A nanobody against a putative nucleotidyltransferase from Sphingomonas

The starting design is a 118-residue nanobody that sits across a helix and a neighbouring strand of a putative nucleotidyltransferase from Sphingomonas. All structures and binding effects described here are computed, and none has been measured.

Target sequence: MDRRDKDNAAKVASGKSWRDELAQLALNLRRAVPGGARVLLHGSAVHGVDPGDVDLAIIVQDGTDRFEAVRTMAGLLADRSVATGVLHTCFPIEASSCSSAVSQYVRNVLLDGREL

Starting nanobody: EVQLQASGGGLVQPGGSLRLSCAASGITFWLYIMSWYRQAPGKQREVVATITSGGTAEYQDSVEGRFTISRDMAKNTVYLQMNSLKPEDTAVYFCNAVSVLFRRLNYWGQGTQVTVSS

Predicted complex (target, then binder):
Amino acid sequence: MDRRDKDNAAKVASGKSWRDELAQLALNLRRAVPGGARVLLHGSAVHGVDPGDVDLAIIVQDGTDRFEAVRTMAGLLADRSVATGVLHTCFPIEASSCSSAVSQYVRNVLLDGREL
Amino acid sequence: EVQLQASGGGLVQPGGSLRLSCAASGITFWLYIMSWYRQAPGKQREVVATITSGGTAEYQDSVEGRFTISRDMAKNTVYLQMNSLKPEDTAVYFCNAVSVLFRRLNYWGQGTQVTVSS
Repeated sequence: MDRRDKDNAAKVASGKSWRDELAQLALNLRRAVPGGARVLLHGSAVHGVDPGDVDLAIIVQDGTDRFEAVRTMAGLLADRSVATGVLHTCFPIEASSCSSAVSQYVRNVLLDGREL
Repeated sequence: EVQLQASGGGLVQPGGSLRLSCAASGITFWLYIMSWYRQAPGKQREVVATITSGGTAEYQDSVEGRFTISRDMAKNTVYLQMNSLKPEDTAVYFCNAVSVLFRRLNYWGQGTQVTVSS
């Protein structure tokens, strides 16, 4: 039984290329936000086996003028989503929210998320 | 209240054309990816065409070259121009809006019937 034929098709299509493209998306999202940012993958895709939606969070500096950054980020996420057929979403979080217990969503992202 | 109102369906002969419209209200239009889906009797709903706010479009293989999705940001409206229609394009067509930033929100419009028959 030729294991290579089966493994190559599955791995190339779903795993390796997807992770490289996700890392590039994260880099582009960080570059769109002035003052630096951190991008985290969260939700079921964290384990690298979920073919469903890609859920991201981006931690931005408090008080960042985000209007143009938001437009750029929306464009990047939408283009990636259309190109892959898999929805890519991102939720902006202010850095001060990471040091407080204000939101269960933020706590879950920080506990379960993987920085990209 | 969010509303996606699809219209423009009808009965047309093979080789004919139709233009579907979907007027969106209650959303910040540029935050959403807009799509047309279709569902034929007894089949699962499938994506036909998708467009970003920047104008990037993708199509199902079976309609590429025949269908064109577009959006008018001033009118908050997305269109599907359907040319060279075939009987297999017969379906109810649905407009969909999904957000990519902030909260994930996903909205569906009412369907509009397209029938391609001699």

Residues are numbered sequentially along each chain, without an antibody numbering scheme. The binder's CDR1 and CDR2 lie along the target helix, with Trp30 near one end and Thr52, Thr56 and Glu58 toward the other. CDR3 reaches between helix and strand, where binder Val100 and Phe102 both make backbone hydrogen bonds with target Cys90. Each round makes one swap in the running best, which at first is this design.

The first round makes L31D in CDR1, and the predicted effect is strongly negative. Binder Leu31 only grazes target Val70 and Ala74, yet with aspartate there the nanobody can no longer be placed reliably. Both neighbours are nonpolar, so a likely cost is stripping water from a carboxylate that gets no partner in return.

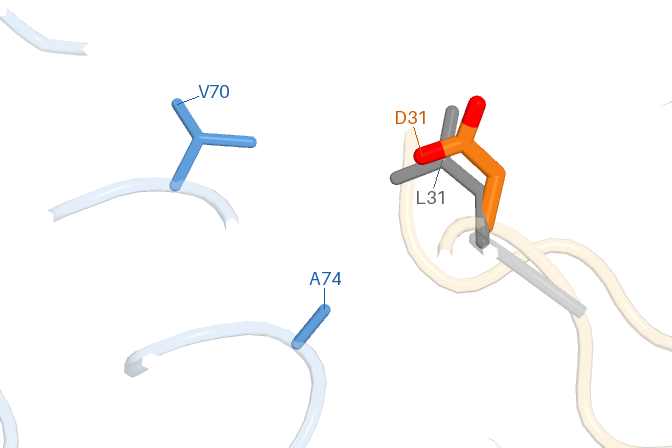
L31D near target Val70 and Ala74, overlaid on the earlier pose, with the old side chain gray, the new one orange and target residues blue. Only one of the repeated predictions is pictured each time, with dashes for its possible hydrogen bonds; the text goes by what most predictions agree on, which may be fewer bonds.

Next comes V100R in CDR3, which is predicted to be severely damaging. Binder Val100 rests against target Ala74 and Leu77 while its backbone pairs with Cys90. The arginine variant has no dependable pose, probably because a long, charged side chain cannot fit this small hydrophobic site.

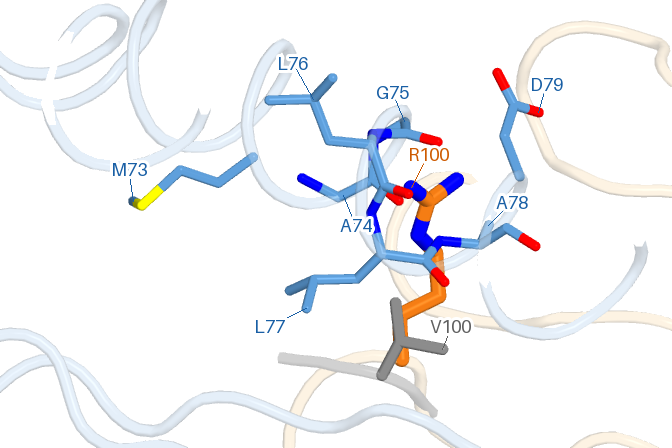
V100R overlaid on the earlier pose, beside target residues Met73 through Asp79.

V98L, also in CDR3, has a large negative predicted effect. Binder Val98 touches target Leu87, and leucine preserves that greasy character, but the docking becomes uncertain. The single contact does not explain so large a loss; valine's compact, beta-branched shape may help support the loop.

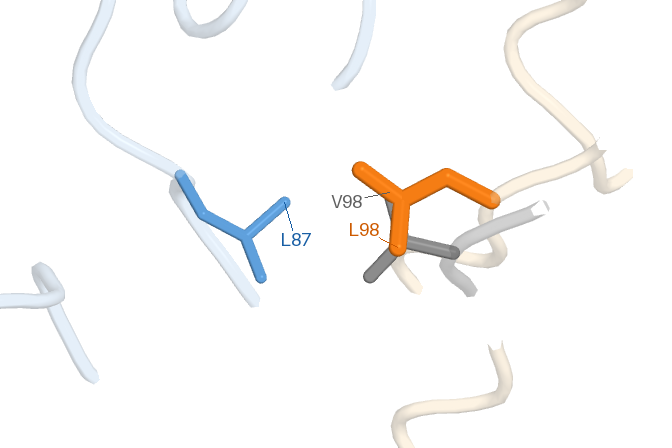
V98L beside target Leu87.

R104P, further along CDR3, is predicted to be damaging. Binder Arg104 forms salt bridges with target Asp53 and Asp55 and leans on Leu87 and Thr89, whereas the proline variant finds no convincing placement. Proline both removes the charge and constrains the backbone, and either could be responsible.

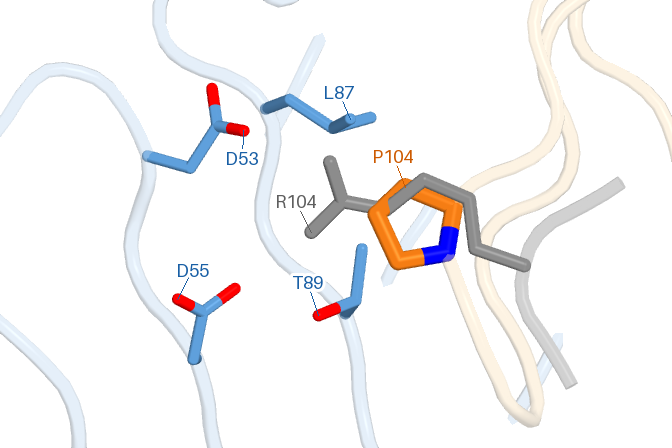
R104P with target Asp53, Asp55, Leu87 and Thr89.

In CDR2, the swap T56F has a negative predicted effect. Binder Thr56 hydrogen bonds to target Asp79. Phenylalanine replaces its hydroxyl with a bulky ring, and with no trustworthy pose to inspect, I cannot separate the lost bond from a poor fit. The starting design remains the running best.

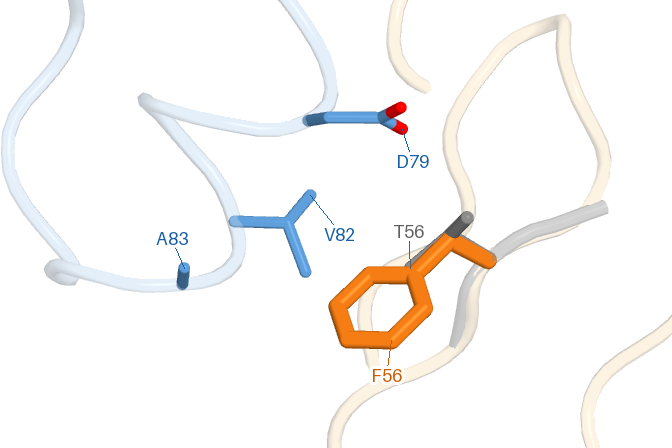
T56F overlaid on the earlier pose, near target Asp79, Val82 and Ala83.

G54T, in the same loop, is predicted to be advantageous. Binder Gly54 has no lasting contact with the target, while threonine makes a hydrogen bond to target Asp79. A short hydroxyl-bearing side chain is a natural partner for a carboxylate, and the added bond plausibly accounts for the gain. Thr54 joins the running best.

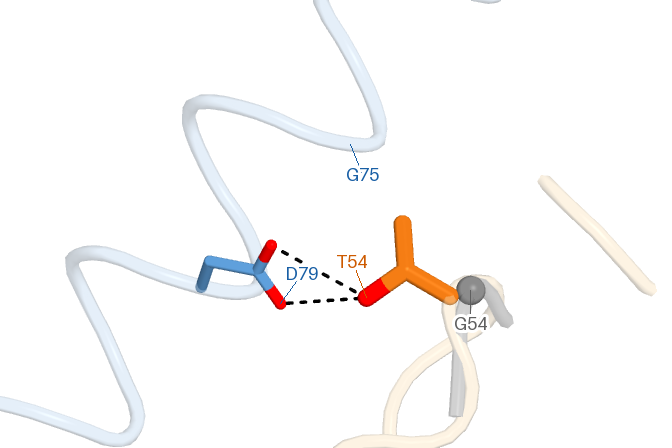
G54T beside target Gly75 and Asp79.

Back in CDR1, the predicted effect of W30F is positive. Binder Trp30 lies against target Val70, Arg71 and Ala74, and phenylalanine touches the same residues, so the contacts alone do not explain the improvement. The smaller ring may settle more comfortably on the helix while still offering a flat face. Phe30 is carried forward alongside Thr54.

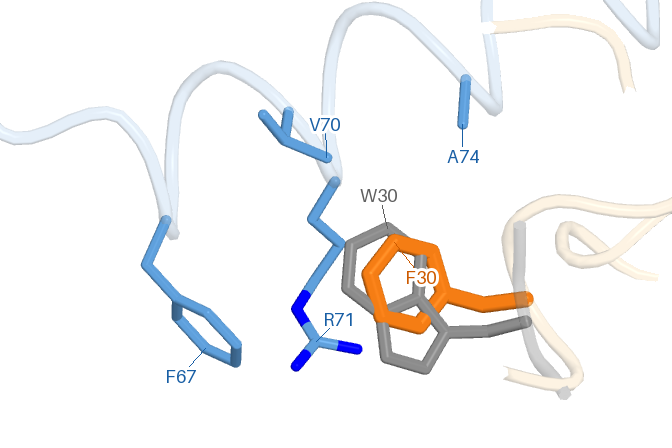
W30F with target Phe67, Val70, Arg71 and Ala74.

The next round, F102I in CDR3, is predicted to be very damaging. Binder Phe102 contacts target Val70 and Pro92 and hydrogen bonds through its backbone to Cys90. Isoleucine keeps none of this and merely brushes target Phe91. Binder Leu101 shifts toward target Ala74 and Leu77 and away from Pro92, while binder Val100 loses a contact it has by now made with Ala78. The ring seems to hold the loop in position against the strand.

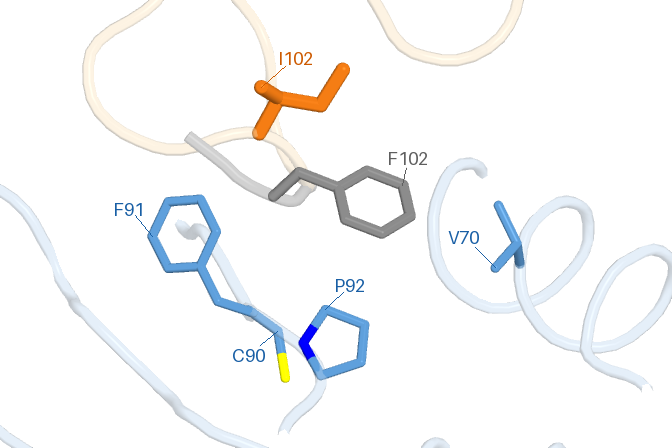
F102I with target Val70, Cys90, Phe91 and Pro92.

With F30L, the predicted effect is strongly negative. Where binder Phe30 spans target Val70, Arg71 and Ala74, leucine reaches only Arg71. It is hydrophobic too, but apparently lacks the breadth with which either aromatic side chain covers the helix.

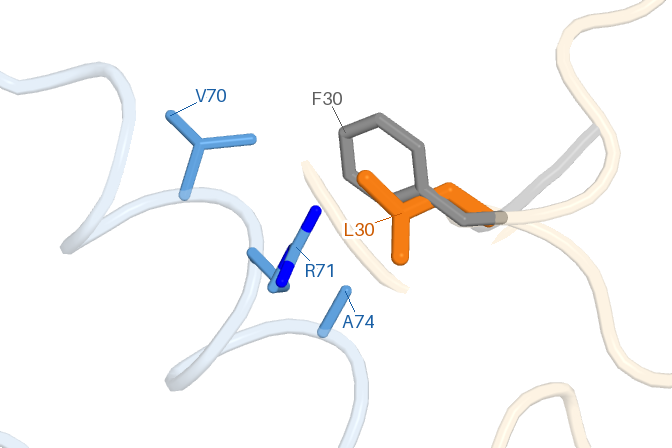
F30L beside target Val70, Arg71 and Ala74.

T54I is predicted to be highly damaging. In the running best, binder Thr54 nestles against target Gly75 and Asp79 and hydrogen bonds to the latter. Isoleucine still touches Asp79 but loses the bond and the Gly75 contact. A hydrogen bond that binder Thr52 has formed with Asp79 also goes, as does the contact between binder Val100 and target Ala78. Since both side chains are beta-branched, the hydroxyl is the likely difference, though extra bulk may contribute.

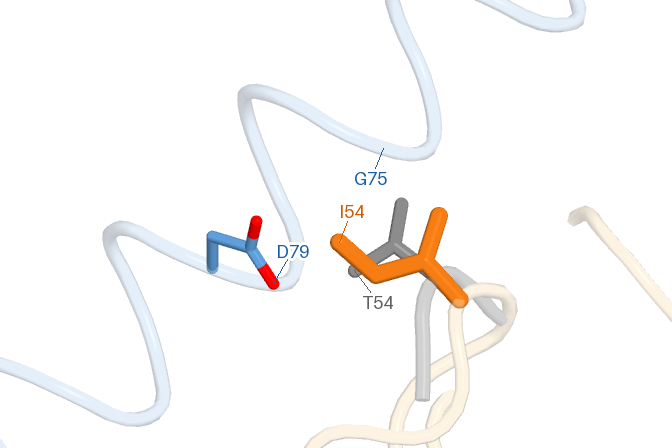
T54I beside target Gly75 and Asp79.

For V100A, the predicted effect is large and negative. Alanine retains the backbone bond to target Cys90 but gives up valine's contacts with Ala74, Leu77 and Ala78, touching Thr89 instead. Binder Phe30 also slips off target Ala74. Together with the arginine result, this suggests a site that needs filling with a modest hydrophobic group, for which backbone pairing is no substitute.

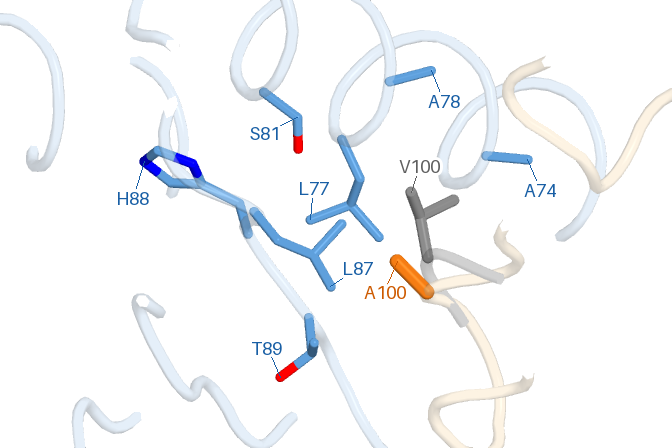
V100A among target Ala74, Leu77, Ala78, Ser81, Leu87, His88 and Thr89.

F102L is predicted to be severely damaging. Leucine skims target Thr89, Cys90 and Phe91, without the ring's contacts to Val70 and Pro92 or the backbone bond. Binder Leu101 loses target Pro92, and binder Arg103 picks up Phe91. Two differently branched aliphatic residues now disturb the loop in much the same way, which points to shape as well as hydrophobicity.

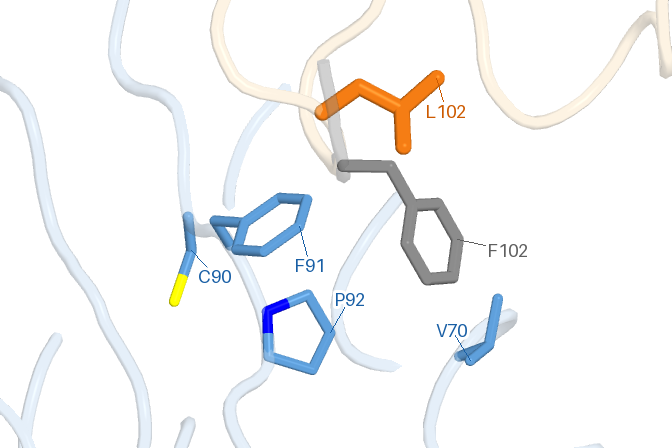
F102L with target Val70, Cys90, Phe91 and Pro92.

At the same position, F102Y is predicted to be tolerated, with essentially no change. Tyrosine preserves the contacts with target Val70 and Pro92 and the backbone bond to Cys90, and binder Phe30 gains a contact with target Phe67. The ring appears to be what counts, with the hydroxyl adding no evident benefit. The running best keeps Phe102.

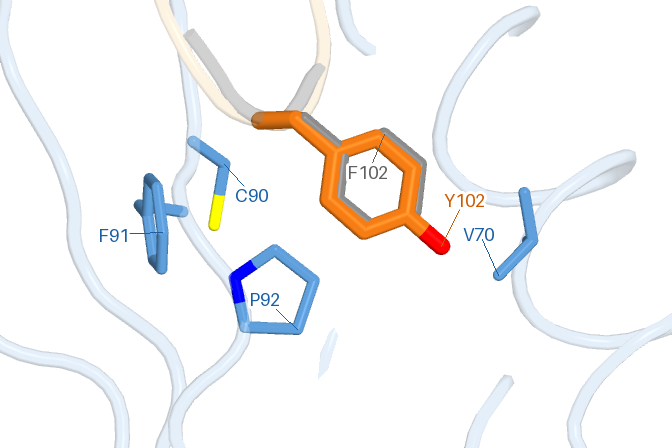
F102Y with target Val70, Cys90, Phe91 and Pro92.

One residue earlier in CDR3, L101M has a positive predicted effect. Binder Leu101 sits among target Val70, Met73, Cys90 and Pro92, and methionine keeps all of these while extending to Ala74 and Leu77. Its longer, flexible chain probably fills the hydrophobic groove between helix and strand more completely. Binder Phe30 meanwhile trades target Ala74 for Phe67. Met101 enters the running best, with Phe30 and Thr54.

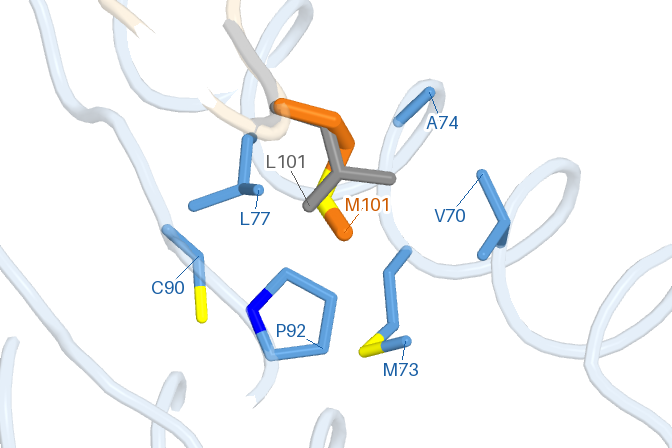
L101M among target Val70, Met73, Ala74, Leu77, Cys90 and Pro92.

T56L is predicted to be tolerated, neither helping nor hurting. Leucine gives up binder Thr56's hydrogen bond to target Asp79 and instead rests against Asp79 and Val82. The bond is therefore dispensable here, perhaps because packing compensates or because binder Thr54 now serves the same aspartate. Phenylalanine was tried before Thr54 arrived, so its poorer result could reflect either its size or that missing support. Thr56 stays.

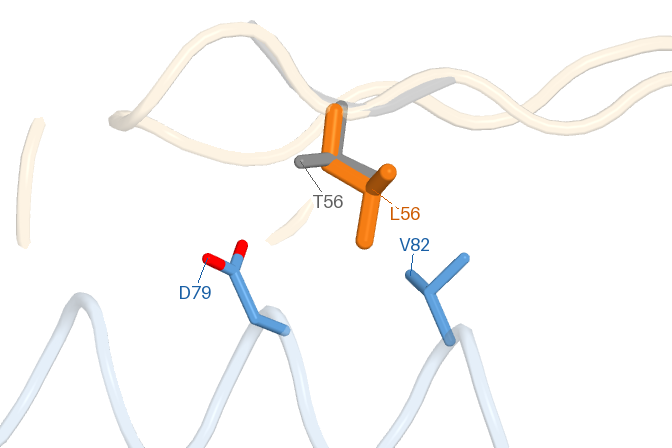
T56L beside target Asp79 and Val82.

The swap F102D is predicted to be damaging. Aspartate holds no stable contact with the target, so the ring's packing and the backbone bond are both gone, and binder Met101 loses target Cys90 and Pro92. Binder Arg103 makes new salt bridges with target Asp53 and Asp55, while binder Arg104 loses its packing against Asp53. The new charge pairs may soften the loss, but they do not appear to replace the ring.

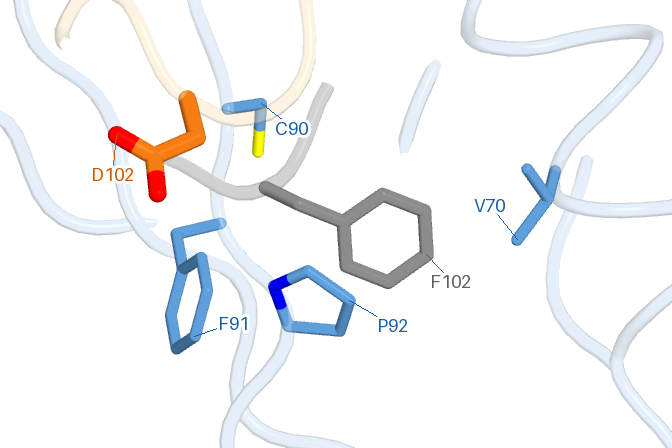
F102D with target Val70, Cys90, Phe91 and Pro92.

F30L returns, now alongside Met101, and its predicted effect is negative. Binder Phe30 here covers target Phe67, Val70 and Arg71, and leucine again keeps only Arg71. The penalty is smaller than before, but the same retreat in two backgrounds strengthens the case for an aromatic residue.

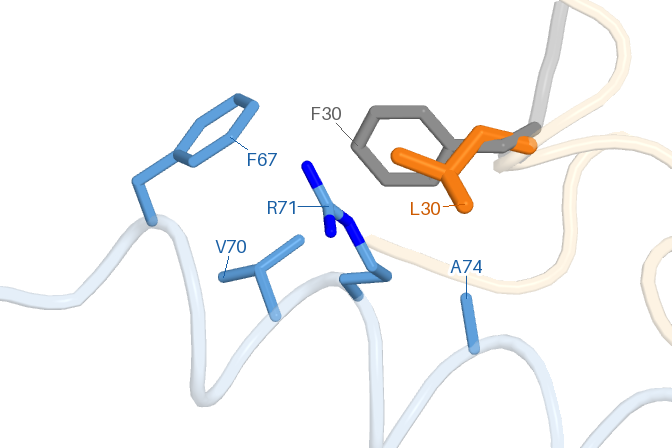
F30L with target Phe67, Val70, Arg71 and Ala74.

L31E is predicted to be strongly damaging. Glutamate lies against target Val70, where binder Leu31 makes only light contact with Val70 and Ala74, and binder Met101 loses target Leu77. As with aspartate, I suspect the trouble is a negative charge beside a nonpolar surface. A residue can contribute little contact and still be costly to replace.

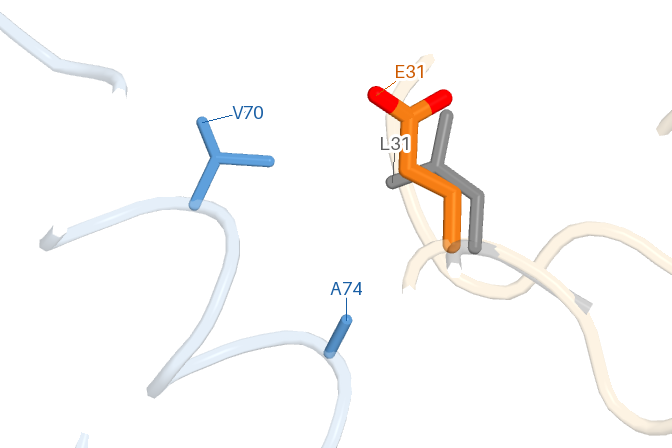
L31E near target Val70 and Ala74.

The best design overall carries W30F, G54T and L101M. It is predicted to be far better than the start, and its interface is modelled with confidence.

Final nanobody: EVQLQASGGGLVQPGGSLRLSCAASGITFFLYIMSWYRQAPGKQREVVATITSTGTAEYQDSVEGRFTISRDMAKNTVYLQMNSLKPEDTAVYFCNAVSVMFRRLNYWGQGTQVTVSS

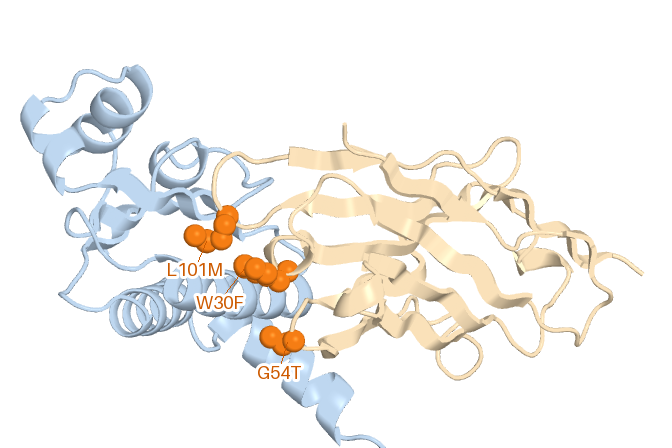
The final complex, with the target pale blue, the binder pale orange and the side chains that differ from the start as orange spheres.

On this target, the predictions favor a binder that fills the hydrophobic groove between helix and strand while pairing its backbone with target Cys90. In CDR3 that means a compact valine at 100, a flexible methionine at 101, and phenylalanine or tyrosine at 102 against target Val70 and Pro92, flanked by Val98 at target Leu87 and Arg104 at target Asp53 and Asp55. Along the helix they favor phenylalanine at binder position 30, leucine retained at 31, and a small hydrogen-bond donor at 54 for target Asp79. Position 56 accepts threonine or, with Thr54 present, leucine.

The predictions argue against acidic residues at binder position 31, nonaromatic replacements at 30 or 102, and either shrinking 100 or making it large and charged. They also disfavor isoleucine at 54, leucine at 98, proline at 104 and, at least in the starting design, phenylalanine at 56. Even among hydrophobic side chains, they favor the shape that matches each site.